# Nanobody edits against Marinomonas CsrA

The target was the translational regulator CsrA from Marinomonas.

Target sequence: MLILTRRIGETIMIGDEIEVTVSGIKSNLIRIRTATPTLLTQTRKVGQAINIGDNISVEILSVKGMQVRLGITAPRDIAVHREEIYLKIKAEQSGAIASLAH

Starting nanobody, numbered sequentially along the chain as the target is: QVKLEESGGGLVQAGRSLRLSCAASEHIFSIDIMGWFRQAPGKERESVAVIILSVLLTSYADSVKGRFTISRDNAKKTLYLQMNSLKPEDTAVYYCAAFSRRRFRGWSWGQGTQVTVSS

The predicted pose of the binder on its target:
Amino acid sequence: MLILTRRIGETIMIGDEIEVTVSGIKSNLIRIRTATPTLLTQTRKVGQAINIGDNISVEILSVKGMQVRLGITAPRDIAVHREEIYLKIKAEQSGAIASLAH
Amino acid sequence: QVKLEESGGGLVQAGRSLRLSCAASEHIFSIDIMGWFRQAPGKERESVAVIILSVLLTSYADSVKGRFTISRDNAKKTLYLQMNSLKPEDTAVYYCAAFSRRRFRGWSWGQGTQVTVSS
């Protein structure tokens, strides 16, 4: 399980095709938008999860203010990144950014 | 897919300036990354300048920082590269490129425009 913190409006990439966005927080209800081949919006409480296909899950671990801690379970061959990191990696792979390591 | 068409290349004396343009076939809103890349004879293609549009981040190669400026005009669907204080080592074919994670799922490349800087 990978643990990531996201604020309202922020996105996680699961592989190259799955986008998971925290789209709203009302009290203890967290609105999650997933974009796969299809766009879905679902509401979850802390301790609940969203299942994507047979082998990917996104669990709401905790909420504090506008921040949500997410637990992502995915196969080892599927990378999970914050959106901004995903795009930096894509730019680096094309030769667009020479060094992220230093 | 997006079609990208570079223009503005040519022969220029060292120390002078040149502005490259890249026209895109669709609005930049559907694109996650746009950038300029270059390849000199006998060398690997390298990044020059990129805009990561979804997080509004710009990044430059160290060799061009302070001399080159990337910019965009969303209304004209155009990406620009202002190249100041040009050096002979800036001589290369310059490519415009765009990445979309969803629309065309990958990189799309222009045909390139030659920039030659004479001393």
């Amino acid at each position: 399980m990978l643990i990531l913190t996201r604020r309202i409006g922020e996105t996680i990439m699961i592989g190259d095709e799955i986008e998971v966005t925290v789209s709203g927080i009302k009290s203890n209800l967290i609105r999650i938008r997933t974009a796969t081949p299809t766009l879905l919006t679902q509401t979850r409480k802390v301790g609940q999860a969203i299942n994507i296909g047979d082998n990917i899950s996104v669990e709401i671990l905790s909420v504090k203010g506008m921040q949500v801690r997410l637990g992502i379970t995915a196969p080892r061959d599927i990378a999970v990144h914050r959106e901004e990191i995903y795009l930096k990696i894509k730019a680096e792979q094309s030769g667009a950014i020479a060094s992220l390591a230093h | 897919q997006v079609k990208l068409e570079e223009s503005g290349g040519g022969l220029v004396q060292a120390g002078r300036s040149l502005r490259l343009s890249c026209a895109a076939s669709e609005h930049i809103f559907s694109i996650d990354i746009m950038g300029w890349f270059r390849q000199a004879p006998g060398k690997e293609r390298e990044s020059v300048a990129v805009i990561i549009l979804s997080v509004l981040l710009t990044s430059y190669a160290d060799s061009v920082k302070g001399r080159f400026t990337i910019s965009r005009d969303n209304a004209k669907k155009t990406l620009y590269l202002q190249m100041n204080s040009l050096k002979p080592e800036d001589t290369a074919v310059y490519y415009c490129a765009a990445f979309s994670r969803r629309r065309f799922r990958g990189w799309s490349w222009g045909q390139g425009t030659q920039v030659t800087v004479s001393s």

All structures and effects described here were predicted by computation and assessed at the interface, and none was measured.

## Leu57→Tyr, Phe99→Ile and Arg102→Trp

The first variant combined Leu57→Tyr in CDR2 with Phe99→Ile and Arg102→Trp in CDR3, and its predicted binding was far weaker than that of the starting design. Leu57 had only grazed the target's Lys88, but Phe99 had rested against target Leu87 and Lys90, and Arg102 had formed a salt bridge with target Glu19. No reliable complex emerged, so the loss could not be traced to one edit.

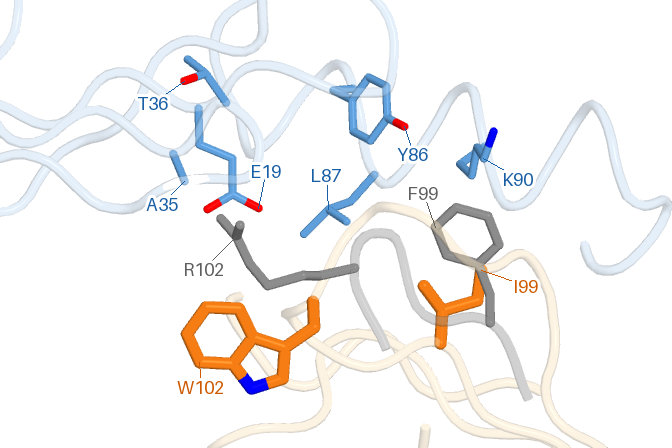
Arg102→Trp and Phe99→Ile near target Glu19, Leu87 and Lys90, with old side chains in gray, new ones in orange and target residues in blue. Here and below, any dashes link polar atoms that lie close in one sampled model; the description keeps to bonds found in a majority of the models.

## Ile33→Arg

On its own, Ile33→Arg in CDR1 made predicted binding far weaker. The isoleucine had lain against Leu87 and Ala91, a nonpolar patch on a target helix, and with arginine the nanobody could not be placed with confidence. A long, charged side chain was probably ill suited to this patch, especially with the target's Lys88 and Lys90 close by.

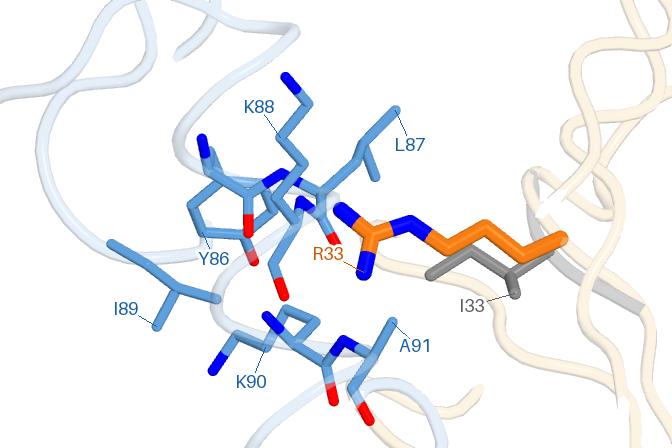
Ile33→Arg near target Leu87, Lys88, Lys90 and Ala91, with the variant laid onto the earlier pose.

## Ile52→Asp, Ser54→Tyr and Phe99→Tyr

With Ile52→Asp and Ser54→Tyr in CDR2 and Phe99→Tyr in CDR3, predicted binding was far weaker. Ile52 had covered the target's Leu87 and Lys88, Phe99 had met Leu87 and Lys90, and Ser54 had hardly reached Glu83 and Leu87. The variant gave no dependable pose. Burying an aspartate beside a leucine may have been costly, although that edit was not tested alone.

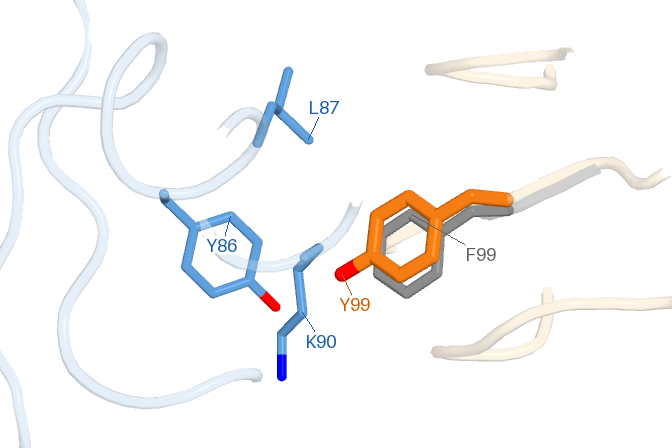
Phe99→Tyr near target Tyr86, Leu87 and Lys90, with the variant laid onto the earlier pose.

## Ser54→Lys, Val55→Tyr and Trp107→Phe

Ser54→Lys and Val55→Tyr in CDR2, together with Trp107→Phe in CDR3, made predicted binding far stronger. Where the serine had made only glancing contact, Lys54 formed a salt bridge with the target's Glu83 and hydrogen bonds to Thr11 and the backbone of Gly9. Val55 had touched only target Glu84, whereas Tyr55 lay against Glu10, Glu83 and Glu84 and hydrogen-bonded to Glu83 and the Thr11 backbone. CDR2 thus linked a target strand to the acidic end of the helix, plausibly a good setting for a cation and a ring bearing a hydroxyl.

Position 107 exchanged target Ser94 for Ala96. As the pose shifted, the binder's Leu57 reached Glu84 and its Ser59 reached Leu100, while Arg101 left Met13 and Arg105 lost its salt bridge to Glu17. All three edits were carried forward in the new running best.

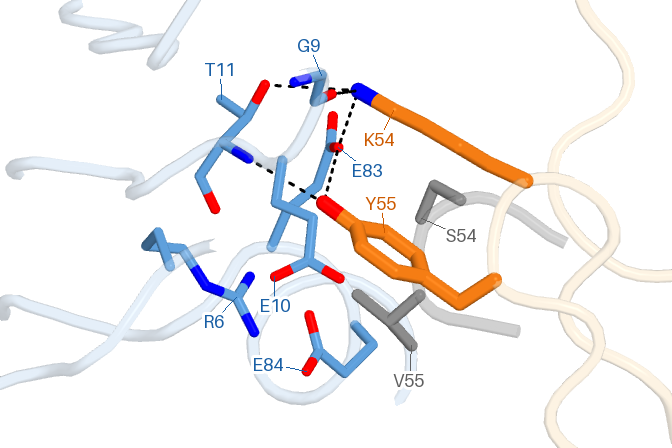
Val55→Tyr and Ser54→Lys near target Gly9, Glu10, Thr11, Glu83 and Glu84, with the old binder laid onto the new pose.

## Tyr55→Val, Ser59→Gly and Arg101→Tyr

Tyr55→Val and Ser59→Gly in CDR2, with Arg101→Tyr in CDR3, left predicted binding far weaker than in the running best. Val55 merely brushed the target's Glu84, and Gly59 gave up the packing against target Leu100. Tyr101 contacted target Met13, Glu83, Tyr86 and Leu87, but offered Glu83 a hydrogen bond in place of a salt bridge. The pose moved, and the binder's Lys54 lost its bond to Gly9. The new CDR3 contacts apparently could not repay these losses.

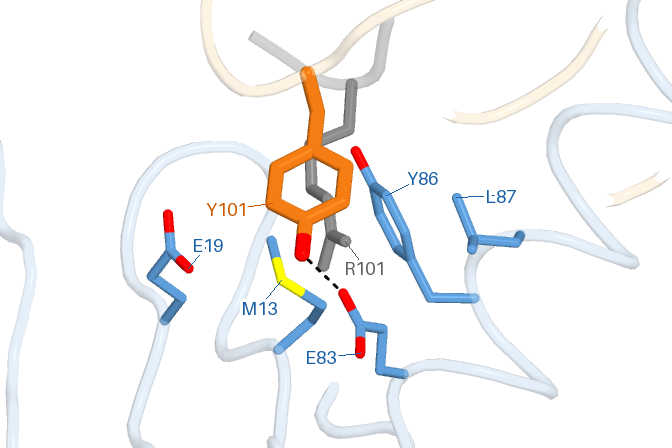
Arg101→Tyr near target Met13, Glu83, Tyr86 and Leu87, with the old binder laid onto the new pose.

## Arg102→Lys

Predicted binding was essentially unchanged by Arg102→Lys in CDR3. The arginine had paired with the target's Glu19, while the lysine kept its charge but found no lasting partner. This suggested that the salt bridge contributed little in this design. The running best retained arginine.

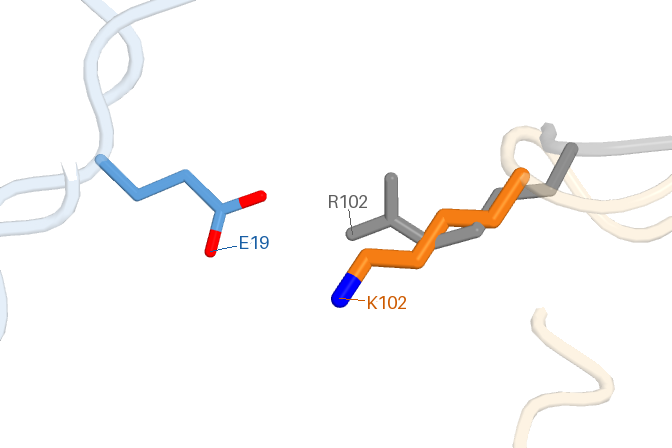
Arg102→Lys beside target Glu19.

## Leu57→Tyr, Arg101→Gln and Arg102→Tyr

The variant carrying Leu57→Tyr, Arg101→Gln and Arg102→Tyr had far weaker predicted binding. In a shifted pose, position 57 moved from the target's Glu84 to Lys88, and the binder's Ser59 lost Leu100. Gln101 touched target Tyr86 instead of pairing with Glu83, and Tyr102 replaced the salt bridge to Glu19 with packing and a hydrogen bond. Removing two positive charges from a loop facing glutamates was a likely, though unproven, cause.

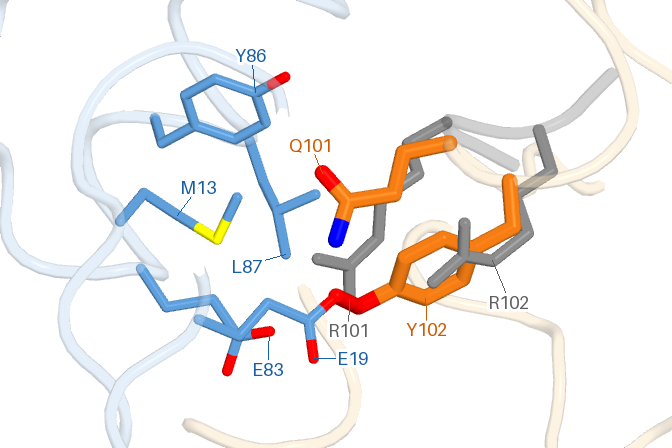
Arg101→Gln and Arg102→Tyr near target Glu19, Glu83 and Tyr86.

## Ile33→Phe, Tyr55→Asp and Phe107→Tyr

Weaker predicted binding followed Ile33→Phe, Tyr55→Asp and Phe107→Tyr. The nanobody adopted a different pose, in which Phe33 added the target's Lys90 and Ala91 to its Leu87 contact. Tyr107 left target Ala96 for Ser94 and hydrogen-bonded to the Lys90 backbone. Asp55, however, kept none of the tyrosine's contacts, and a carboxylate would be expected to fare poorly among the target's Glu10, Glu83 and Glu84.

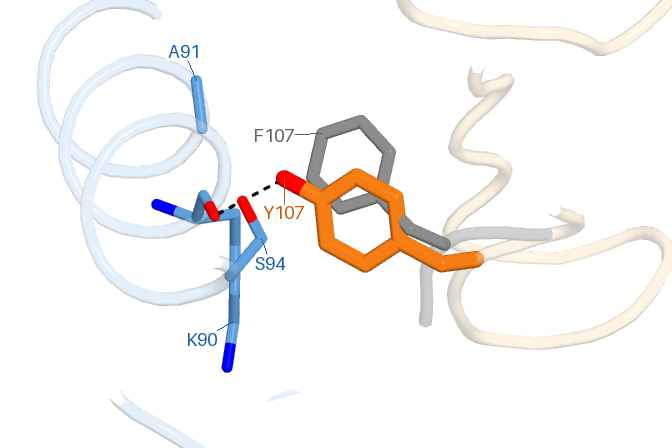
Phe107→Tyr near target Lys90, Ala91 and Ser94, with the old binder laid onto the new pose.

## Lys54→Glu

Reversing a single CDR2 charge with Lys54→Glu weakened predicted binding. The salt bridge to the target's Glu83 became a close approach of like charges, and the hydrogen bonds to Gly9 and Thr11 disappeared. The pose also shifted: the binder's Tyr55 gained a hydrogen bond to Glu84 but lost Glu10 and the Thr11 backbone, and Leu57 lost Glu84. Lys54 therefore seemed to help position its neighbors as well as making its own contacts.

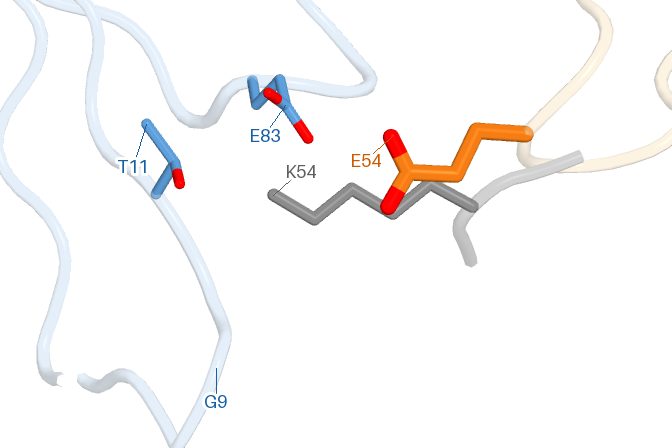
Lys54→Glu near target Gly9, Thr11 and Glu83.

## Asp32→Ser, Tyr55→Trp and Arg102→Leu

Asp32→Ser in CDR1, Tyr55→Trp and Arg102→Leu together gave far weaker predicted binding. Asp32 had rested on the target's Leu87, Tyr55 had bridged Thr11 and Glu83, and Arg102 had paired with Glu19. No credible pose remained to inspect. Tryptophan is bulkier than tyrosine and lacks its hydroxyl, so it may have fitted poorly between strand and helix.

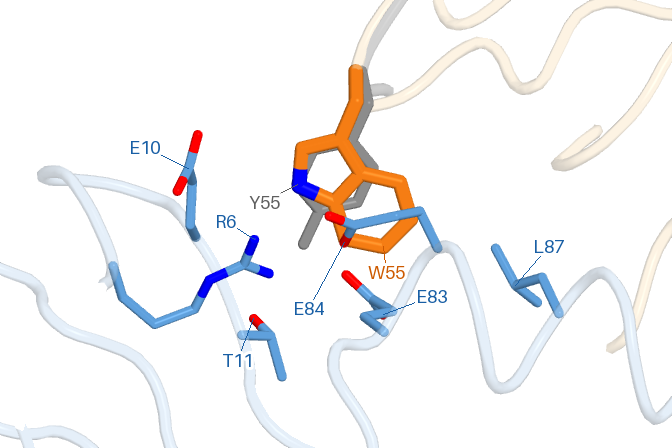
Tyr55→Trp near target Glu10, Thr11, Glu83 and Glu84, with the variant laid onto the earlier pose.

## Ser59→Tyr

Ser59→Tyr in CDR2 left predicted binding about where it was. The ring kept the serine's contact with target Leu100 and added Lys88 and His102. The binder's framework Lys65 also reached Ala101 and the His102 backbone, while its Ile52 lost Lys88. There was evidently room for a large side chain here, but the added contacts brought no net gain, and the edit was not kept.

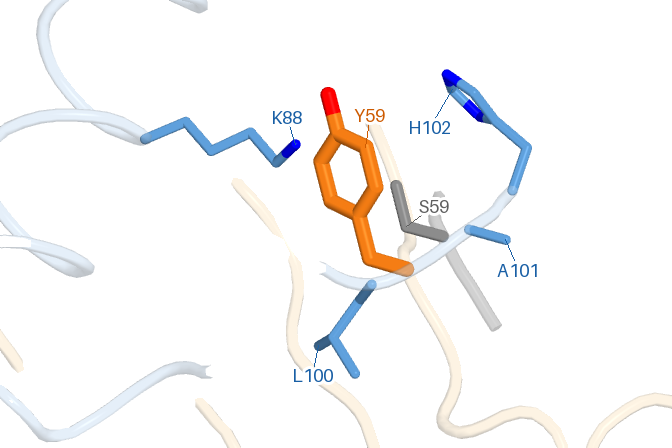
Ser59→Tyr near target Lys88, Leu100, Ala101 and His102.

## Ile33→Trp, Ile52→Arg and Tyr55→Lys

Predicted binding became far weaker with Ile33→Trp, Ile52→Arg and Tyr55→Lys. Ile33 had contacted the target's Leu87, Ile52 its Glu84 and Lys88, and Tyr55 its Thr11 and the surrounding glutamates. The variant's placement was too uncertain to interpret. Added positive charge might have suited those acids, but it may not have made up for disturbing three closely fitted side chains.

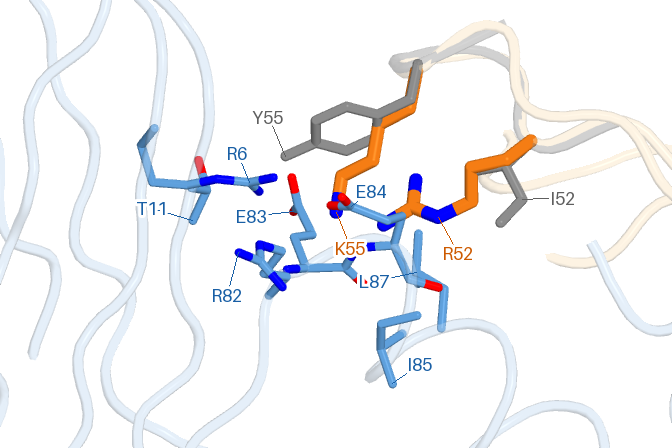
Tyr55→Lys and Ile52→Arg near target Thr11, Glu83, Glu84 and Leu87, with the variant laid onto the earlier pose.

## Asp32→Asn, Tyr55→Arg and Phe99→Tyr

The combination of Asp32→Asn, Tyr55→Arg and Phe99→Tyr gave far weaker predicted binding. Asp32 had touched target Leu87 and Phe99 target Lys90, and both replacements were similar in shape. Arginine was a larger departure from the ring that had lain against target Glu10, Glu83 and Glu84. That made position 55 a suspect, but without a trustworthy pose the cause stayed open.

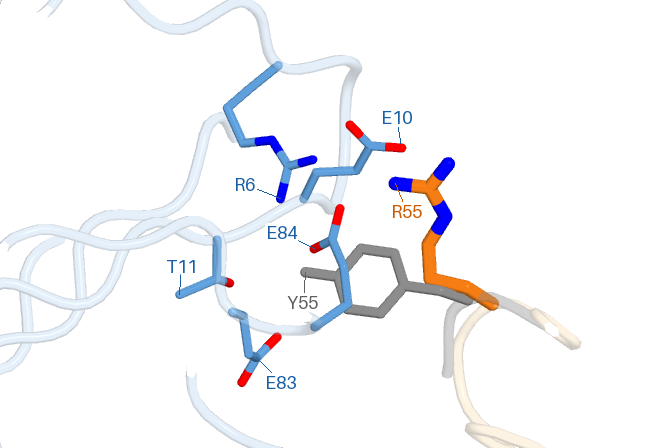
Tyr55→Arg near target Glu10, Thr11, Glu83 and Glu84, with the variant laid onto the earlier pose.

## Phe99→Ala

Trimming a CDR3 side chain with Phe99→Ala made predicted binding weaker. The ring had lain against the target's Lys90, and alanine made no persistent contact. The binder's Phe104 took up contacts with Leu87, Lys90 and Ala91, while its Arg102 lost the salt bridge to Glu19. Phe99 probably both covered the helix and supported the loop's shape, roles that Phe104 only partly filled.

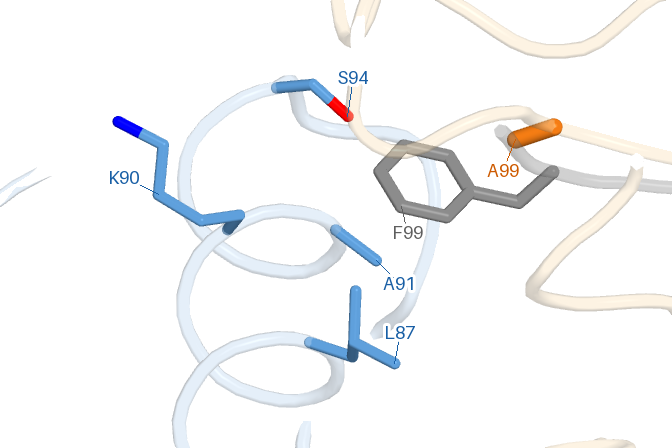
Phe99→Ala near target Leu87, Lys90, Ala91 and Ser94.

## Ile33→Arg, Leu57→Phe and Ser59→Gly

When Ile33→Arg was joined by Leu57→Phe and Ser59→Gly, predicted binding was far weaker. The original residues had contacted the target's Leu87, Glu84 and Leu100, respectively, and the variant had no well-defined pose. Arg33 alone had done the same to the starting design, so it may have sufficed here, leaving little to learn about the other two edits.

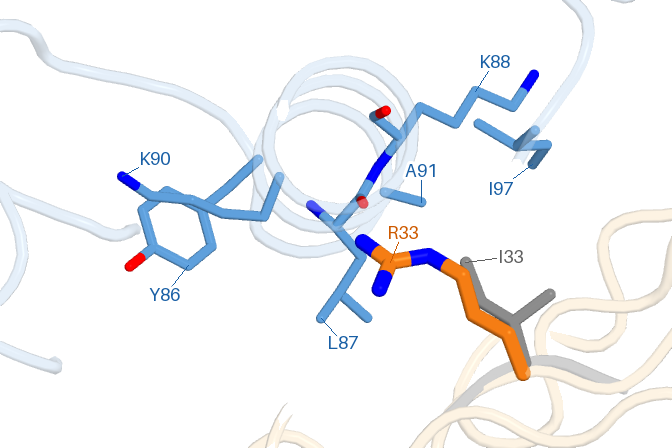
Ile33→Arg near target Leu87, Lys88, Lys90 and Ala91, with the variant laid onto the earlier pose.

## Lys54→Arg

Lys54→Arg weakened predicted binding. Arginine kept the salt bridge to the target's Glu83 but made neither hydrogen bond to Gly9 or Thr11. In the shifted pose, the binder's Tyr55 lost Glu10 and the Thr11 backbone and Leu57 lost Glu84, just as with glutamate at position 54. New contacts from Val50 to target Ala96 and Arg101 to target Met13 did not compensate. Charge alone was thus not enough, and lysine's compact amino group probably fitted the strand better than a broad guanidinium.

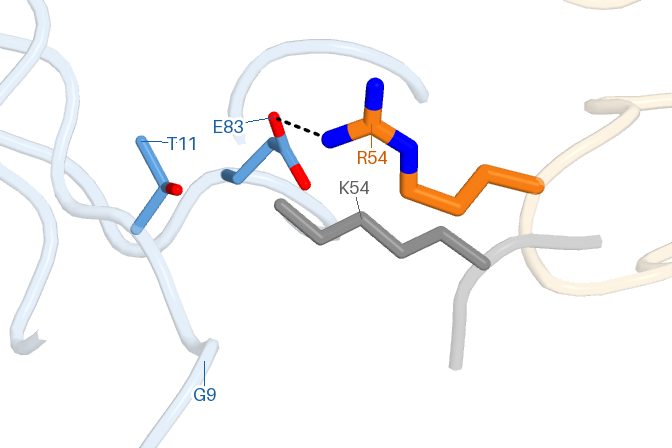
Lys54→Arg near target Gly9, Thr11 and Glu83.

## Leu57→Ile, Ser59→Met and Arg101→Lys

Predicted binding grew stronger with Leu57→Ile, Ser59→Met and Arg101→Lys. Ile57 preserved the contact with target Glu84, and Met59 spread from target Leu100 to Lys88, Ala101 and His102. Whereas Arg101 had paired only with target Glu83, Lys101 formed salt bridges to both Glu19 and Glu83 and lay against Met13, Tyr86 and Leu87.

The binder's Ser47 and Tyr60 also gained hydrogen bonds to the backbone of the target's tail, although its Asp32 now sat close to the like-charged Glu83. Lysine's double pairing and methionine's flexible fit were both plausible contributors, but neither was isolated. This variant became the running best.

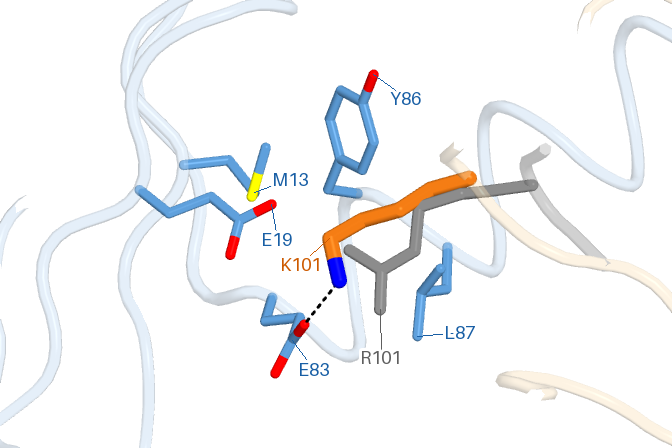
Arg101→Lys near target Met13, Glu19, Glu83, Tyr86 and Leu87.

## Ile33→Lys, Tyr55→Trp and Arg102→Tyr

Ile33→Lys, Tyr55→Trp and Arg102→Tyr produced far weaker predicted binding. They put a charge where isoleucine had met the target's Leu87, replaced the tyrosine bonded to Thr11 and Glu83, and removed the cation paired with Glu19. No convincing complex was obtained. Each edit repeated or resembled one in an earlier weakened variant, and their effects could not be separated.

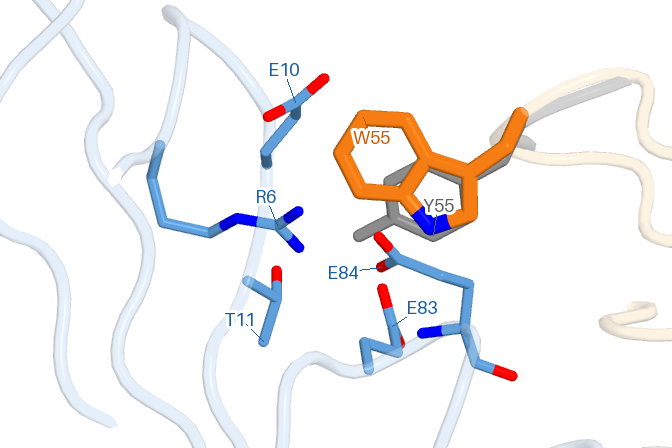
Tyr55→Trp near target Glu10, Thr11, Glu83 and Glu84, with the variant laid onto the earlier pose.

## Thr58→His

Thr58→His in CDR2 strengthened predicted binding. Both side chains only skimmed the target's Ala101 and His102, so direct contacts did not explain the gain. Elsewhere, the binder's framework Phe37 moved from target Ala96 to Ser94 and Gly95, and its Glu44 met Ala96. Ser47 lost its bond to the target's Ala98 backbone, and Lys101 lost Leu87. The effect may have come indirectly from a resettling of the target's tail. The edit was kept in the running best.

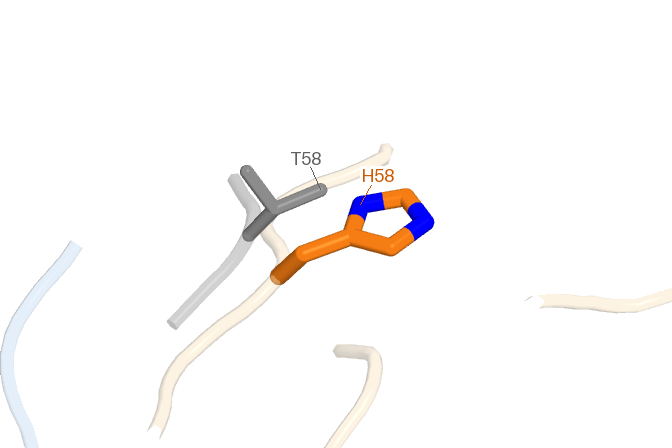
Thr58→His, with no target residue close enough to be drawn.

## The resulting design

The best design overall carried Ser54→Lys, Val55→Tyr, Leu57→Ile, Thr58→His, Ser59→Met, Arg101→Lys and Trp107→Phe. Its interface was modelled with confidence, and its predicted binding was far stronger than that of the starting nanobody.

Final sequence: QVKLEESGGGLVQAGRSLRLSCAASEHIFSIDIMGWFRQAPGKERESVAVIILKYLIHMYADSVKGRFTISRDNAKKTLYLQMNSLKPEDTAVYYCAAFSKRRFRGFSWGQGTQVTVSS

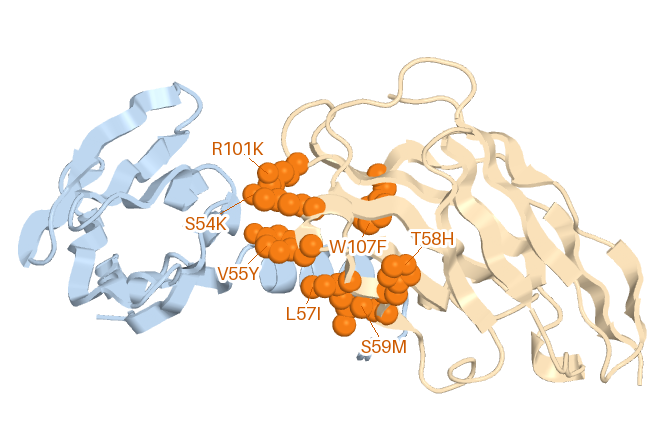
The whole final complex, with the target in pale blue, the binder in pale orange and side chains that differ from the start as orange spheres.

## What this target wants from a binder

The predictions favored a CDR2 that tied the target's Gly9–Thr11 strand to Glu83 and Glu84. Lysine at binder position 54 had the clearest support, since both arginine and glutamate weakened predicted binding. Tyrosine was favored at 55, though every replacement came with other edits. In CDR3, a positive residue at 101 suited target Glu19 and Glu83, with lysine reaching both, while position 102 accepted arginine or lysine.

Along the target helix around Leu87, the predictions favored nonpolar cover from the binder's Ile33, Ile52 and Phe99. Toward the target's tail, the best design used Ile57 and Met59 together with framework contacts, and His58 helped for reasons that remained unclear.

The predictions argued against arginine at binder position 33, an acid at 54 and alanine at 99, and less directly against replacing Tyr55 or removing the positive charges at 101 and 102. Extra contacts or a conserved charge did not guarantee stronger predicted binding, which appeared to depend on a side chain's shape matching its site as well.